Scientist: The target is a bacterial DUF3052 family protein with this sequence: MGIKKPSGYSATPLYRKLGIKNGFLIRIVHPPSRYEDFFRDFPDNVHFAKEEDVDIDFIHLFVLDSERLVTELPDLREQLKQNGMIWISWPKKASKVETDLDGNAVRNIGLKHGLVDIKVCSVNEVWSGLKFVIPLKDRK

The starting minibinder is: MTEEQKKTVTRIIKILEGMVSDLDAMVDEMRSKGDFGDDAFNLDMAEHDAEDAAKRLERILESN

A model of the two together, with the target as the first chain:
């Protein structure tokens, strides 16, 4: 048993790492490219939210700086289904993309906006992601 | 890369993958007991960093 079963490494498809499920209503904010292009096998049965939609199952925000994150996160939290998730992605240091964000900064901003972090994930070579949910005690 | 260098990189990848496994199990256990504090977060970040390092090394081997 030289290699244990994959646990969050390259063998697990990205859509499973992110928790994307059939039937989800999804909102993608500021994707650096077409969102499906991040995936080898994007699920067929998901729906991209229109501007007026609320009660979103899955939100993925791509952000380069803390000012933009602080500005946009409150509205996104209001759009989120009570049992939904928000992934916030920022550039990795190794990518050399300029940012004032790192995992600690993103986590602290999420906590200040009534969310709790659940999982760190690599989206690709450029982007890390941190999954947030509304704490169970705060759900309506 | 020399063959000896490739062997060393392969061994390092396996070590990193083992670290990812151990950290994942530890964080899962902490979270199952309701621990969402700073330590669980930092261990989760360490797992992520180890996985990224392993993937970077894998890309080096693929190009050689």
């Amino acid at each position: 048993m030289g290699i244990k079963k994959p646990s969050g490494y390259s063998a697990t498809p990205l859509y499973r790492k992110l928790g994307i499920k059939n039937g989800f209503l999804i909102r993608i904010v500021h994707p650096p490219s077409r969102y499906e292009d991040f995936f080898r096998d994007f699920p067929d049965n998901v729906h991209f939210a229109k501007e007026e939609d609320v009660d979103i199952d899955f939100i993925h925000l791509f952000v380069l700086d803390s000012e933009r994150l602080v500005t946009e996160l409150p509205d996104l939290r209001e759009q989120l289904k009570q049992n939904g998730m928000i992934w916030i992605s920022w550039p990795k240091k190794a990518s050399k993309v300029e940012t004032d964000l790192d995992g600690n900064a993103v986590r602290n901003i999420g906590l200040k906006h009534g969310l709790v972090d659940i999982k760190v994930c690599s989206v690709n070579e450029v982007w890390s992601g941190l999954k947030f949910v509304i704490p169970l005690k705060d759900r309506k | 890369m020399t063959e000896e260098q490739k062997k060393t990189v392969t061994r390092i990848i396996k070590i990193l993958e083992g670290m990812v496994s151990d950290l994942d199990a530890m964080v899962d256990e902490m979270r199952s007991k309701g621990d969402f504090g700073d330590d669980a977060f930092n261990l989760d970040m360490a797992e992520h960093d180890a996985e990224d390092a392993a993937k970077r090394l894998e890309r080096i081997l693929e190009s050689n």

Colleague: Every structure and outcome here reflects a computed view of the interface, not a laboratory measurement.

Scientist: The first candidate changes the binder's serine 21 to aspartate in helix 1, plus aspartate 44 to lysine and arginine 59 to leucine in helix 2. Is that predicted to strengthen or weaken binding?

Colleague: It's predicted to weaken it, so the starting design remains our reference. Asp44 packs against target Lys119 and Val120 and hydrogen-bonds to the latter's backbone, while Arg59 forms a salt bridge with target Glu125. The candidate has no reliable placement. Repulsion between lysines or the lost bridge could contribute.

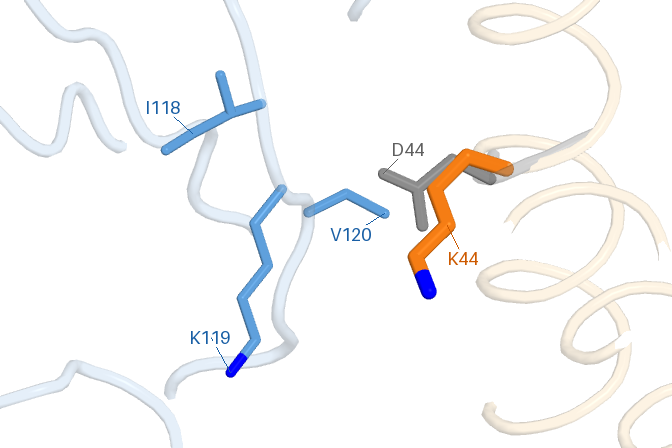
Aspartate 44 to lysine, with the old side chain gray, the new one orange, and target Ile118, Lys119 and Val120 blue. Dashes in these pictures mark polar contacts in a single prediction; the text follows the consensus of the predictions, so the two can differ.

Scientist: What's your verdict on phenylalanine 41 to arginine, in helix 2: help, hindrance or neither?

Colleague: A major predicted hindrance. Phe41 rests against target Gly103, Asn104, Arg107 and Leu130, whereas arginine gives no convincing complex. A flexible, positive side chain probably suits neither the nonpolar leucine nor the like-charged Arg107.

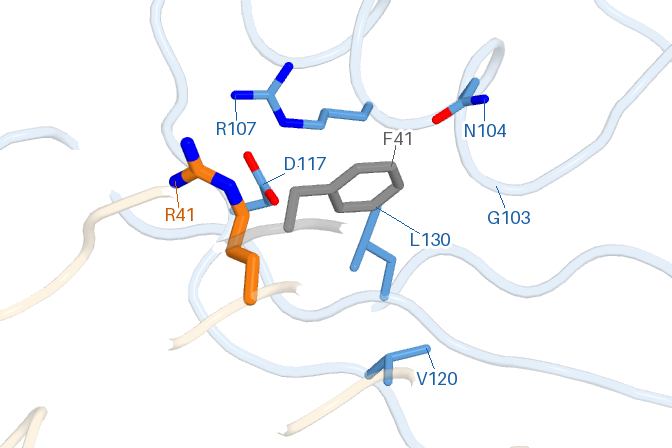
Phenylalanine 41 to arginine, with target Gly103, Asn104, Arg107 and Leu130.

Scientist: With valine 20 to alanine in helix 1 and aspartate 38 to glutamine in helix 2, is binding worse than the reference's?

Colleague: No, it's predicted to be better, and this becomes the reference. Position 20 has no stable contact either way. Position 38 trades a salt bridge with target Arg107 for hydrogen bonds to Asn104 and Arg107, plausible for a longer side chain whose amide both donates and accepts. Binder Phe41 also reaches target Val120, and Asp44 gains a salt bridge with target Lys119. Neither edit can take sole credit.

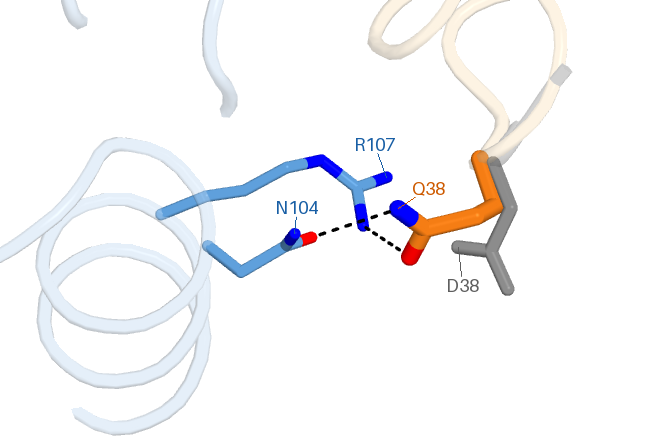
Aspartate 38 to glutamine, with target Asn104 and Arg107.

Scientist: How does phenylalanine 41 to serine alter recognition of the target?

Colleague: Predicted recognition worsens sharply. The reference's ring spans target Gly103, Asn104, Arg107, Val120 and Leu130. With serine, no dependable arrangement emerges, presumably because it is too small and polar to cover that patch.

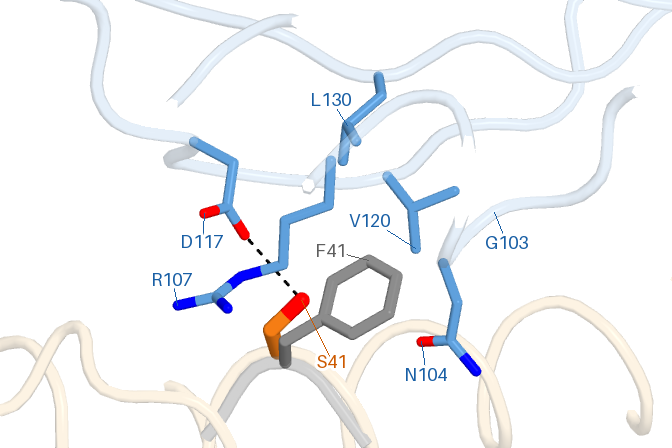
Phenylalanine 41 to serine, with target Arg107, Val120 and Leu130.

Scientist: Take arginine 31 to glutamate in helix 1, with aspartate 52 to glutamine and lysine 55 to arginine in helix 2. Stronger or weaker?

Colleague: Predicted binding is much weaker. In the reference, Arg31 pairs with target Asp117 and contacts Ile118, while Asp52 pairs with target Lys92 and hydrogen-bonds to Ser122. The candidate can't be placed confidently. It reverses one charge, removes another and keeps position 55 positive near target Lys17, so several causes are possible.

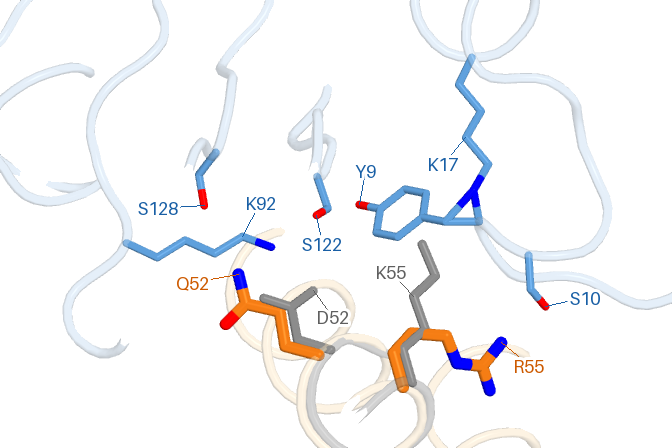
Lysine 55 to arginine and aspartate 52 to glutamine, overlaid on the earlier pose beside target Lys17, Lys92 and Ser122.

Scientist: Do phenylalanine 41 to serine and lysine 55 to threonine together help, hinder or do neither?

Colleague: They're predicted to hinder greatly, leaving the binder's placement uncertain. Threonine removes a positive charge near target Lys17, but any relief apparently can't replace the ring's packing. Serine alone already causes a large setback.

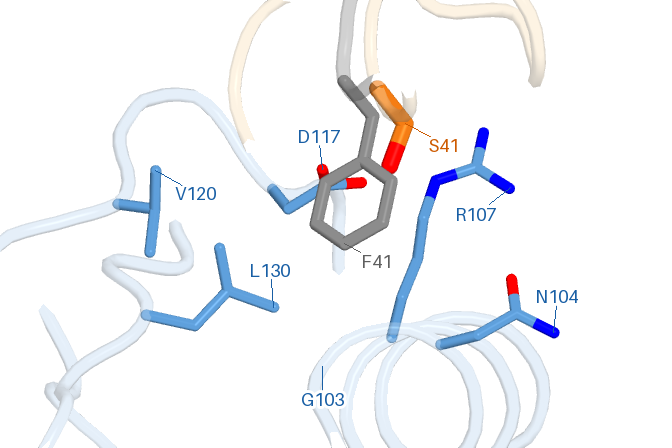
Phenylalanine 41 to serine, with target Gly103, Asn104 and Val120.

Scientist: Is lysine 7 to glutamate, early in helix 1, worse than the reference?

Colleague: No, predicted binding is comparable, and Lys7 stays. Neither side chain keeps contact with the target. Binder Asp44 loses its salt bridge to target Lys119, which suggests that pairing is dispensable.

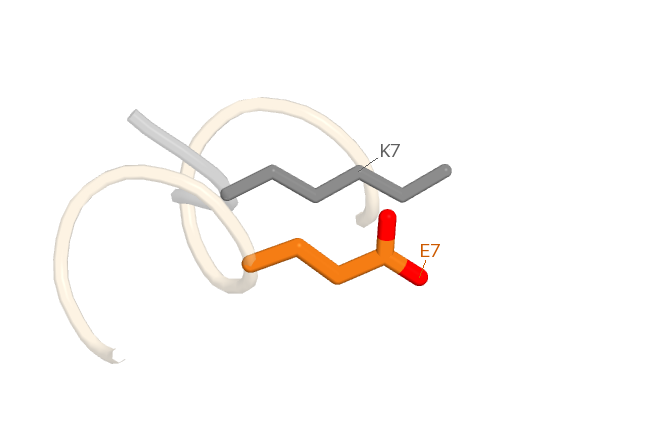
Lysine 7 to glutamate, with no target residue near enough to draw.

Scientist: What do methionine 45 to arginine and arginine 59 to tyrosine, both in helix 2, do to recognition?

Colleague: Predicted recognition becomes far worse. Met45 lies against target Val120 and Arg59 pairs with target Glu125, but the candidate finds no trustworthy fit. Putting a charge beside valine could be costly, as could taking one away from glutamate's partner. The two effects can't be separated here.

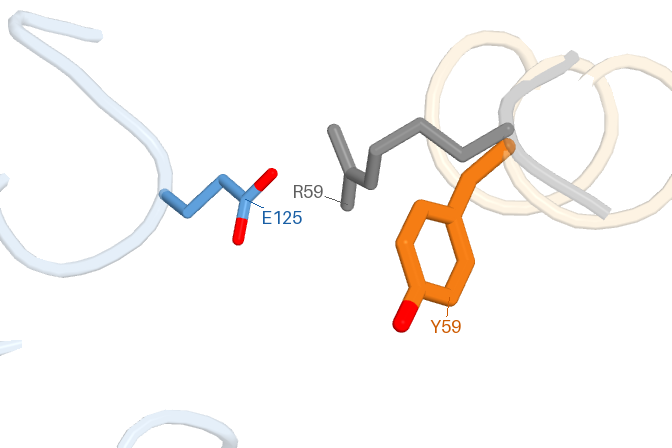
Arginine 59 to tyrosine, overlaid on the earlier pose beside target Glu125.

Scientist: Is arginine 31 to threonine predicted to strengthen or weaken binding?

Colleague: Neither; predicted binding stays about the same, so the reference stands. The shorter, neutral threonine gives up the salt bridge to target Asp117, along with the packing and backbone hydrogen bond at Ile118. The binder shifts, and its Phe36 and Asp44 stop packing against target Val116 and Lys119, respectively. The contacts don't explain why this costs so little.

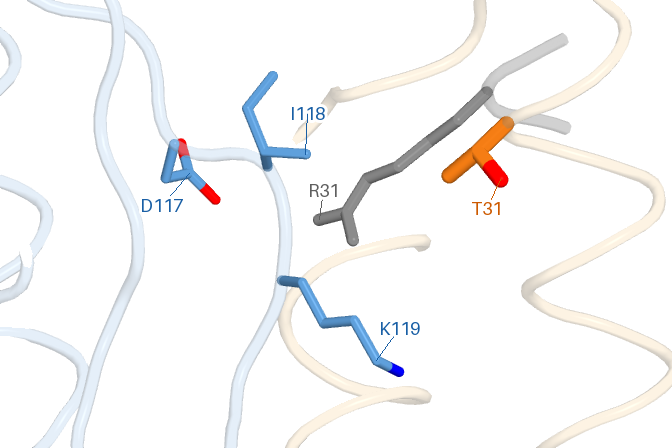
Arginine 31 to threonine, with target Asp117, Ile118 and Lys119.

Scientist: What's your verdict on phenylalanine 41 to aspartate, glutamate 47 to leucine and lysine 55 to leucine, all in helix 2?

Colleague: A severe predicted hindrance, with no credible complex. The edits remove the ring, Glu47's hydrogen bond to target Tyr9, and the charge near target Lys17. Aspartate might seem a match for target Arg107, but it is probably poor cover for Val120 and Leu130. The new leucines may share the blame.

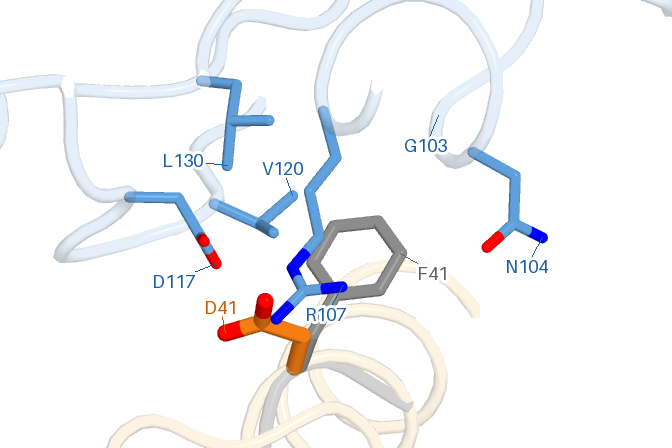
Phenylalanine 41 to aspartate, overlaid on the earlier pose beside target Arg107, Val120 and Leu130.

Scientist: Is a candidate with arginine 31 to histidine, glutamate 51 to leucine and lysine 55 to leucine worse than the reference?

Colleague: Yes, predicted binding is far worse. In the reference, Arg31 engages target Asp117 and Ile118, Glu51 in helix 2 leans on target Tyr9, and Lys55 sits near target Lys17. The candidate's position is unresolved. Removing the like charge evidently doesn't guarantee a gain, and the contacts single out no cause.

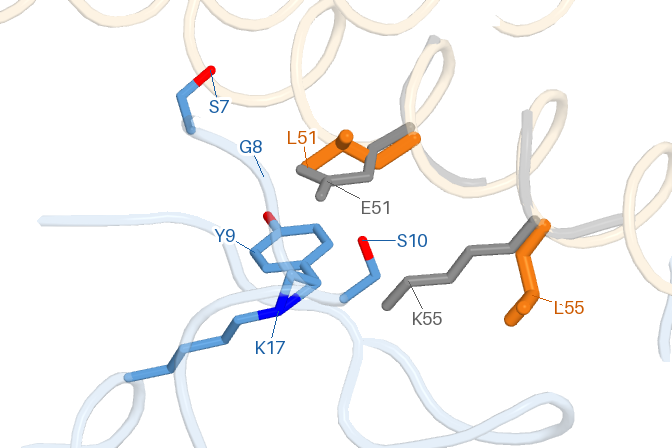
Glutamate 51 to leucine and lysine 55 to leucine, overlaid on the earlier pose beside target Tyr9 and Lys17.

Scientist: How do histidine 48 to leucine and glutamate 51 to leucine, a turn apart in helix 2, alter recognition?

Colleague: Predicted recognition is essentially unchanged, and neither edit is kept. Leu48 preserves the packing against target Val120, Cys121 and Ser122 but can't make histidine's hydrogen bond to Ser128. Leu51 still meets target Tyr9. Binder Asp24 and Asp44 lose their salt bridges with target Lys119. Nonpolar packing seems adequate at both edited positions.

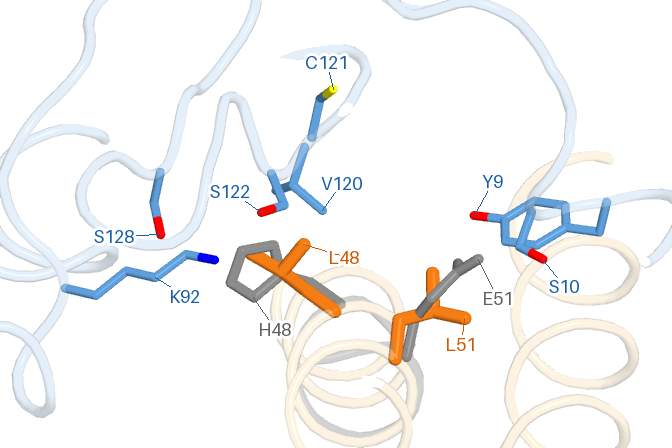
Histidine 48 to leucine and glutamate 51 to leucine, with target Tyr9, Val120, Cys121, Ser122 and Ser128.

Scientist: Does phenylalanine 41 to arginine strengthen or weaken binding now that Ala20 and Gln38 are present?

Colleague: It's predicted to weaken it drastically. The ring's contacts, including target Val120 and Leu130, again give way to an uncertain placement. Those earlier edits don't appear to make this patch any more welcoming to a charge.

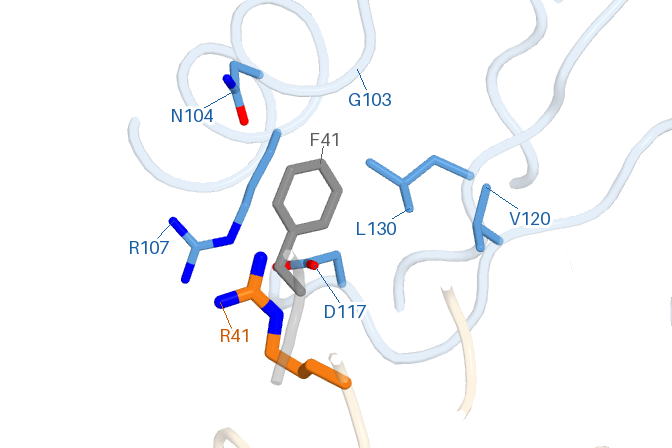
Phenylalanine 41 to arginine, with target Arg107, Val120 and Leu130.

Scientist: And serine 21 to lysine: help, hindrance or neither?

Colleague: Neither, really, by the prediction, so the reference keeps serine. Neither residue holds a lasting contact with the target, which probably explains why the extra length and charge are tolerated.

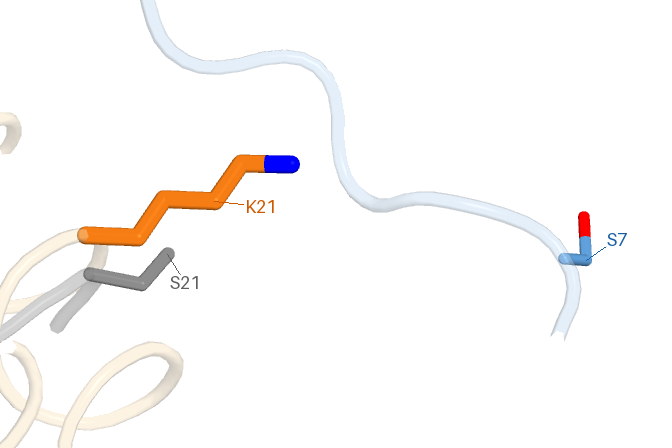
Serine 21 to lysine, with target Ser7.

Scientist: Is histidine 48 to methionine worse than the reference?

Colleague: No, predicted binding is better, making this the new reference. Methionine keeps the packing against target Val120, Cys121 and Ser122, and rests against Ser128 instead of hydrogen-bonding to it. Its flexible, unbranched chain may follow these strands more closely than histidine or leucine does. The gain comes despite binder Asp44 losing its salt bridge to target Lys119.

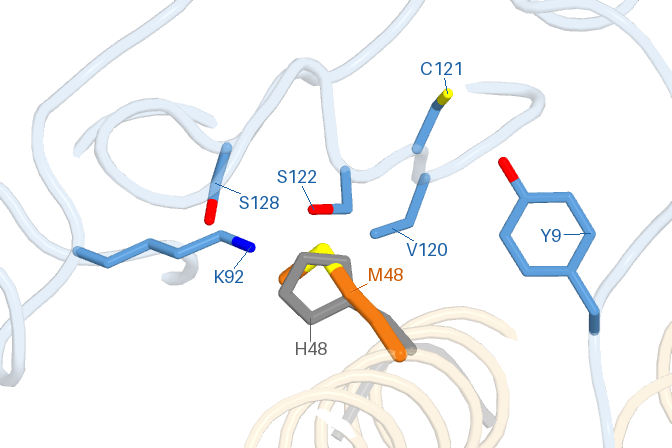
Histidine 48 to methionine, with target Val120, Cys121, Ser122 and Ser128.

Scientist: In helix 1, how do glutamate 17 to glutamine, serine 21 to lysine and aspartate 24 to histidine alter recognition?

Colleague: Predicted recognition improves, and all three join the reference. Binder Glu17 grazes target Gly8 and Tyr9, while glutamine brushes only Tyr9. Position 21 still has no regular partner, and position 24 loses a faint contact with target Lys119. Those contacts don't account for the gain. The binder becomes less negative, but whether that matters, or which edit does, is unclear.

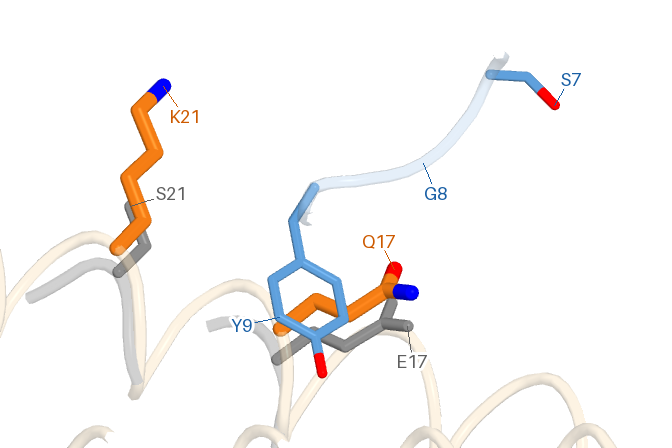
Glutamate 17 to glutamine and serine 21 to lysine, with target Ser7, Gly8 and Tyr9.

Scientist: Take aspartate 28 to glutamate in helix 1, phenylalanine 36 to tyrosine in the loop, and aspartate 44 to alanine. Stronger or weaker?

Colleague: Predicted binding is weaker. Position 28 has no persistent contact either way. Tyr36 keeps the hydrogen bond from its backbone to target Arg107 and the packing against Ile118, but loses Val116. Ala44 still touches target Val120, yet its methyl group can't hydrogen-bond to that backbone. Either loss could matter.

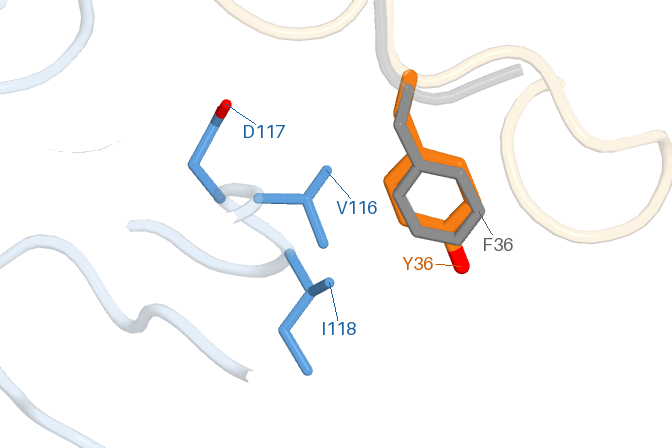
Phenylalanine 36 to tyrosine, with target Val116, Asp117 and Ile118.

Scientist: What's your verdict on methionine 48 to histidine?

Colleague: A predicted hindrance, so methionine stays. Histidine restores the hydrogen bond to target Ser128 and packs against Val120, Ser122 and Ser128, but no longer against Cys121. This supports the idea that fit counts for more here than the hydrogen bond.

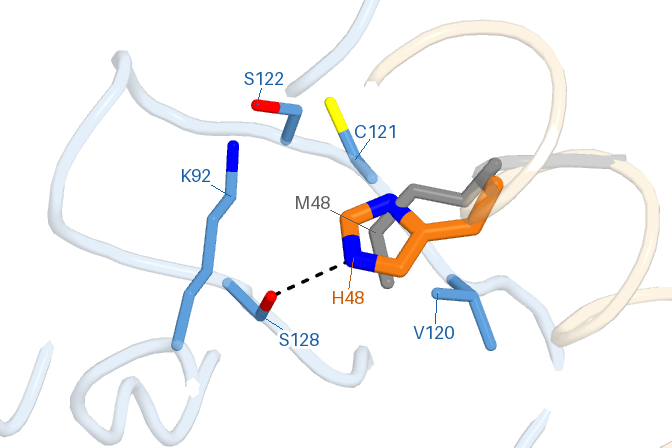
Methionine 48 to histidine, with target Val120, Cys121, Ser122 and Ser128.

Scientist: With phenylalanine 41 to tyrosine and lysine 55 to valine, is binding worse than the reference's?

Colleague: Yes, it's predicted to be much worse. Tyr41 hydrogen-bonds to the backbones of target Gly103 and Asn104 and still packs against Gly103, Arg107 and Leu130, but loses packing with Asn104 and Val120. Val55 removes the charge near target Lys17 and makes no stable contact. Accommodating the hydroxyl may draw the ring away from Val120, although the edit at 55 could also contribute.

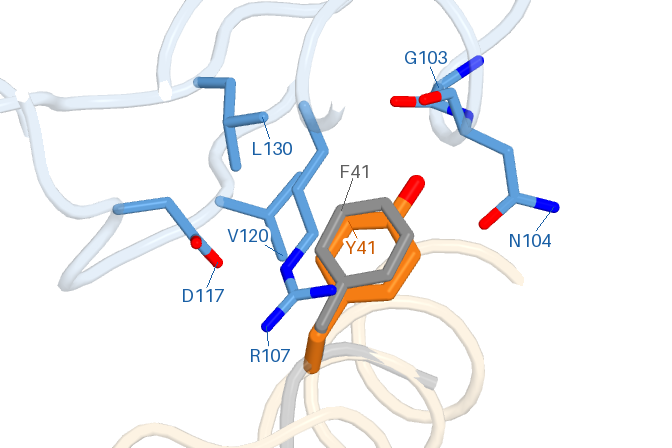
Phenylalanine 41 to tyrosine, with target Gly103, Asn104, Arg107, Val120 and Leu130.

Scientist: Which design comes out best overall?

Colleague: The one carrying glutamate 17 to glutamine, valine 20 to alanine, serine 21 to lysine, aspartate 24 to histidine, aspartate 38 to glutamine and histidine 48 to methionine. It is predicted to bind far better than the start, with a confidently modelled interface. Its sequence is: MTEEQKKTVTRIIKILQGMAKDLHAMVDEMRSKGDFGQDAFNLDMAEMDAEDAAKRLERILESN

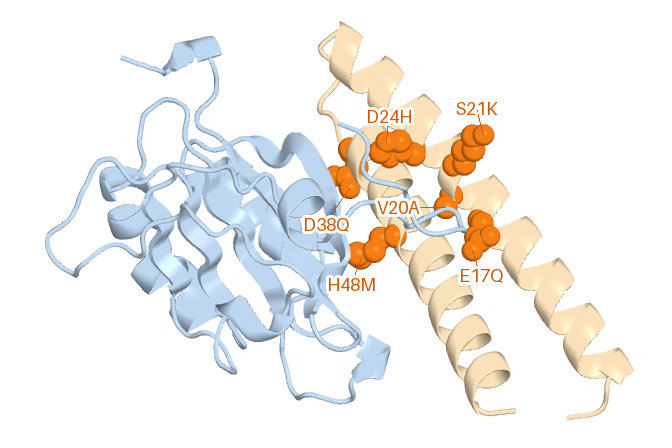
The final complex, with the target pale blue, the binder pale orange, and side chains that differ from the start as orange spheres.

Scientist: So what does this target want from a binder?

Colleague: The predictions favor an interface carried mainly by helix 2, with nonpolar packing around target Val120. The clearest preferences are phenylalanine at 41, reaching from target Gly103 to Leu130, and methionine at 48 along the strands. Binder Met45 and the loop's Phe36 extend that packing.

Around this core, they favor polar partners: Gln38 for target Asn104 and Arg107, Asp44 for the target's Val120 backbone, Asp52 for target Lys92, and Arg59 for target Glu125. Those assignments are less certain, as are 36 and 45, because these positions change only alongside others. Positions 7 and 21 each tolerate a change of charge, and 31 tolerates threonine.

The predictions discourage combinations that put positive charge at 44 or 45, or strip the charge from 52 or 59. They show no benefit from replacing Lys55, though it never changes alone. Above all, they favor leaving Phe41 in place: every candidate with a small, charged or hydroxyl-bearing replacement fares far worse.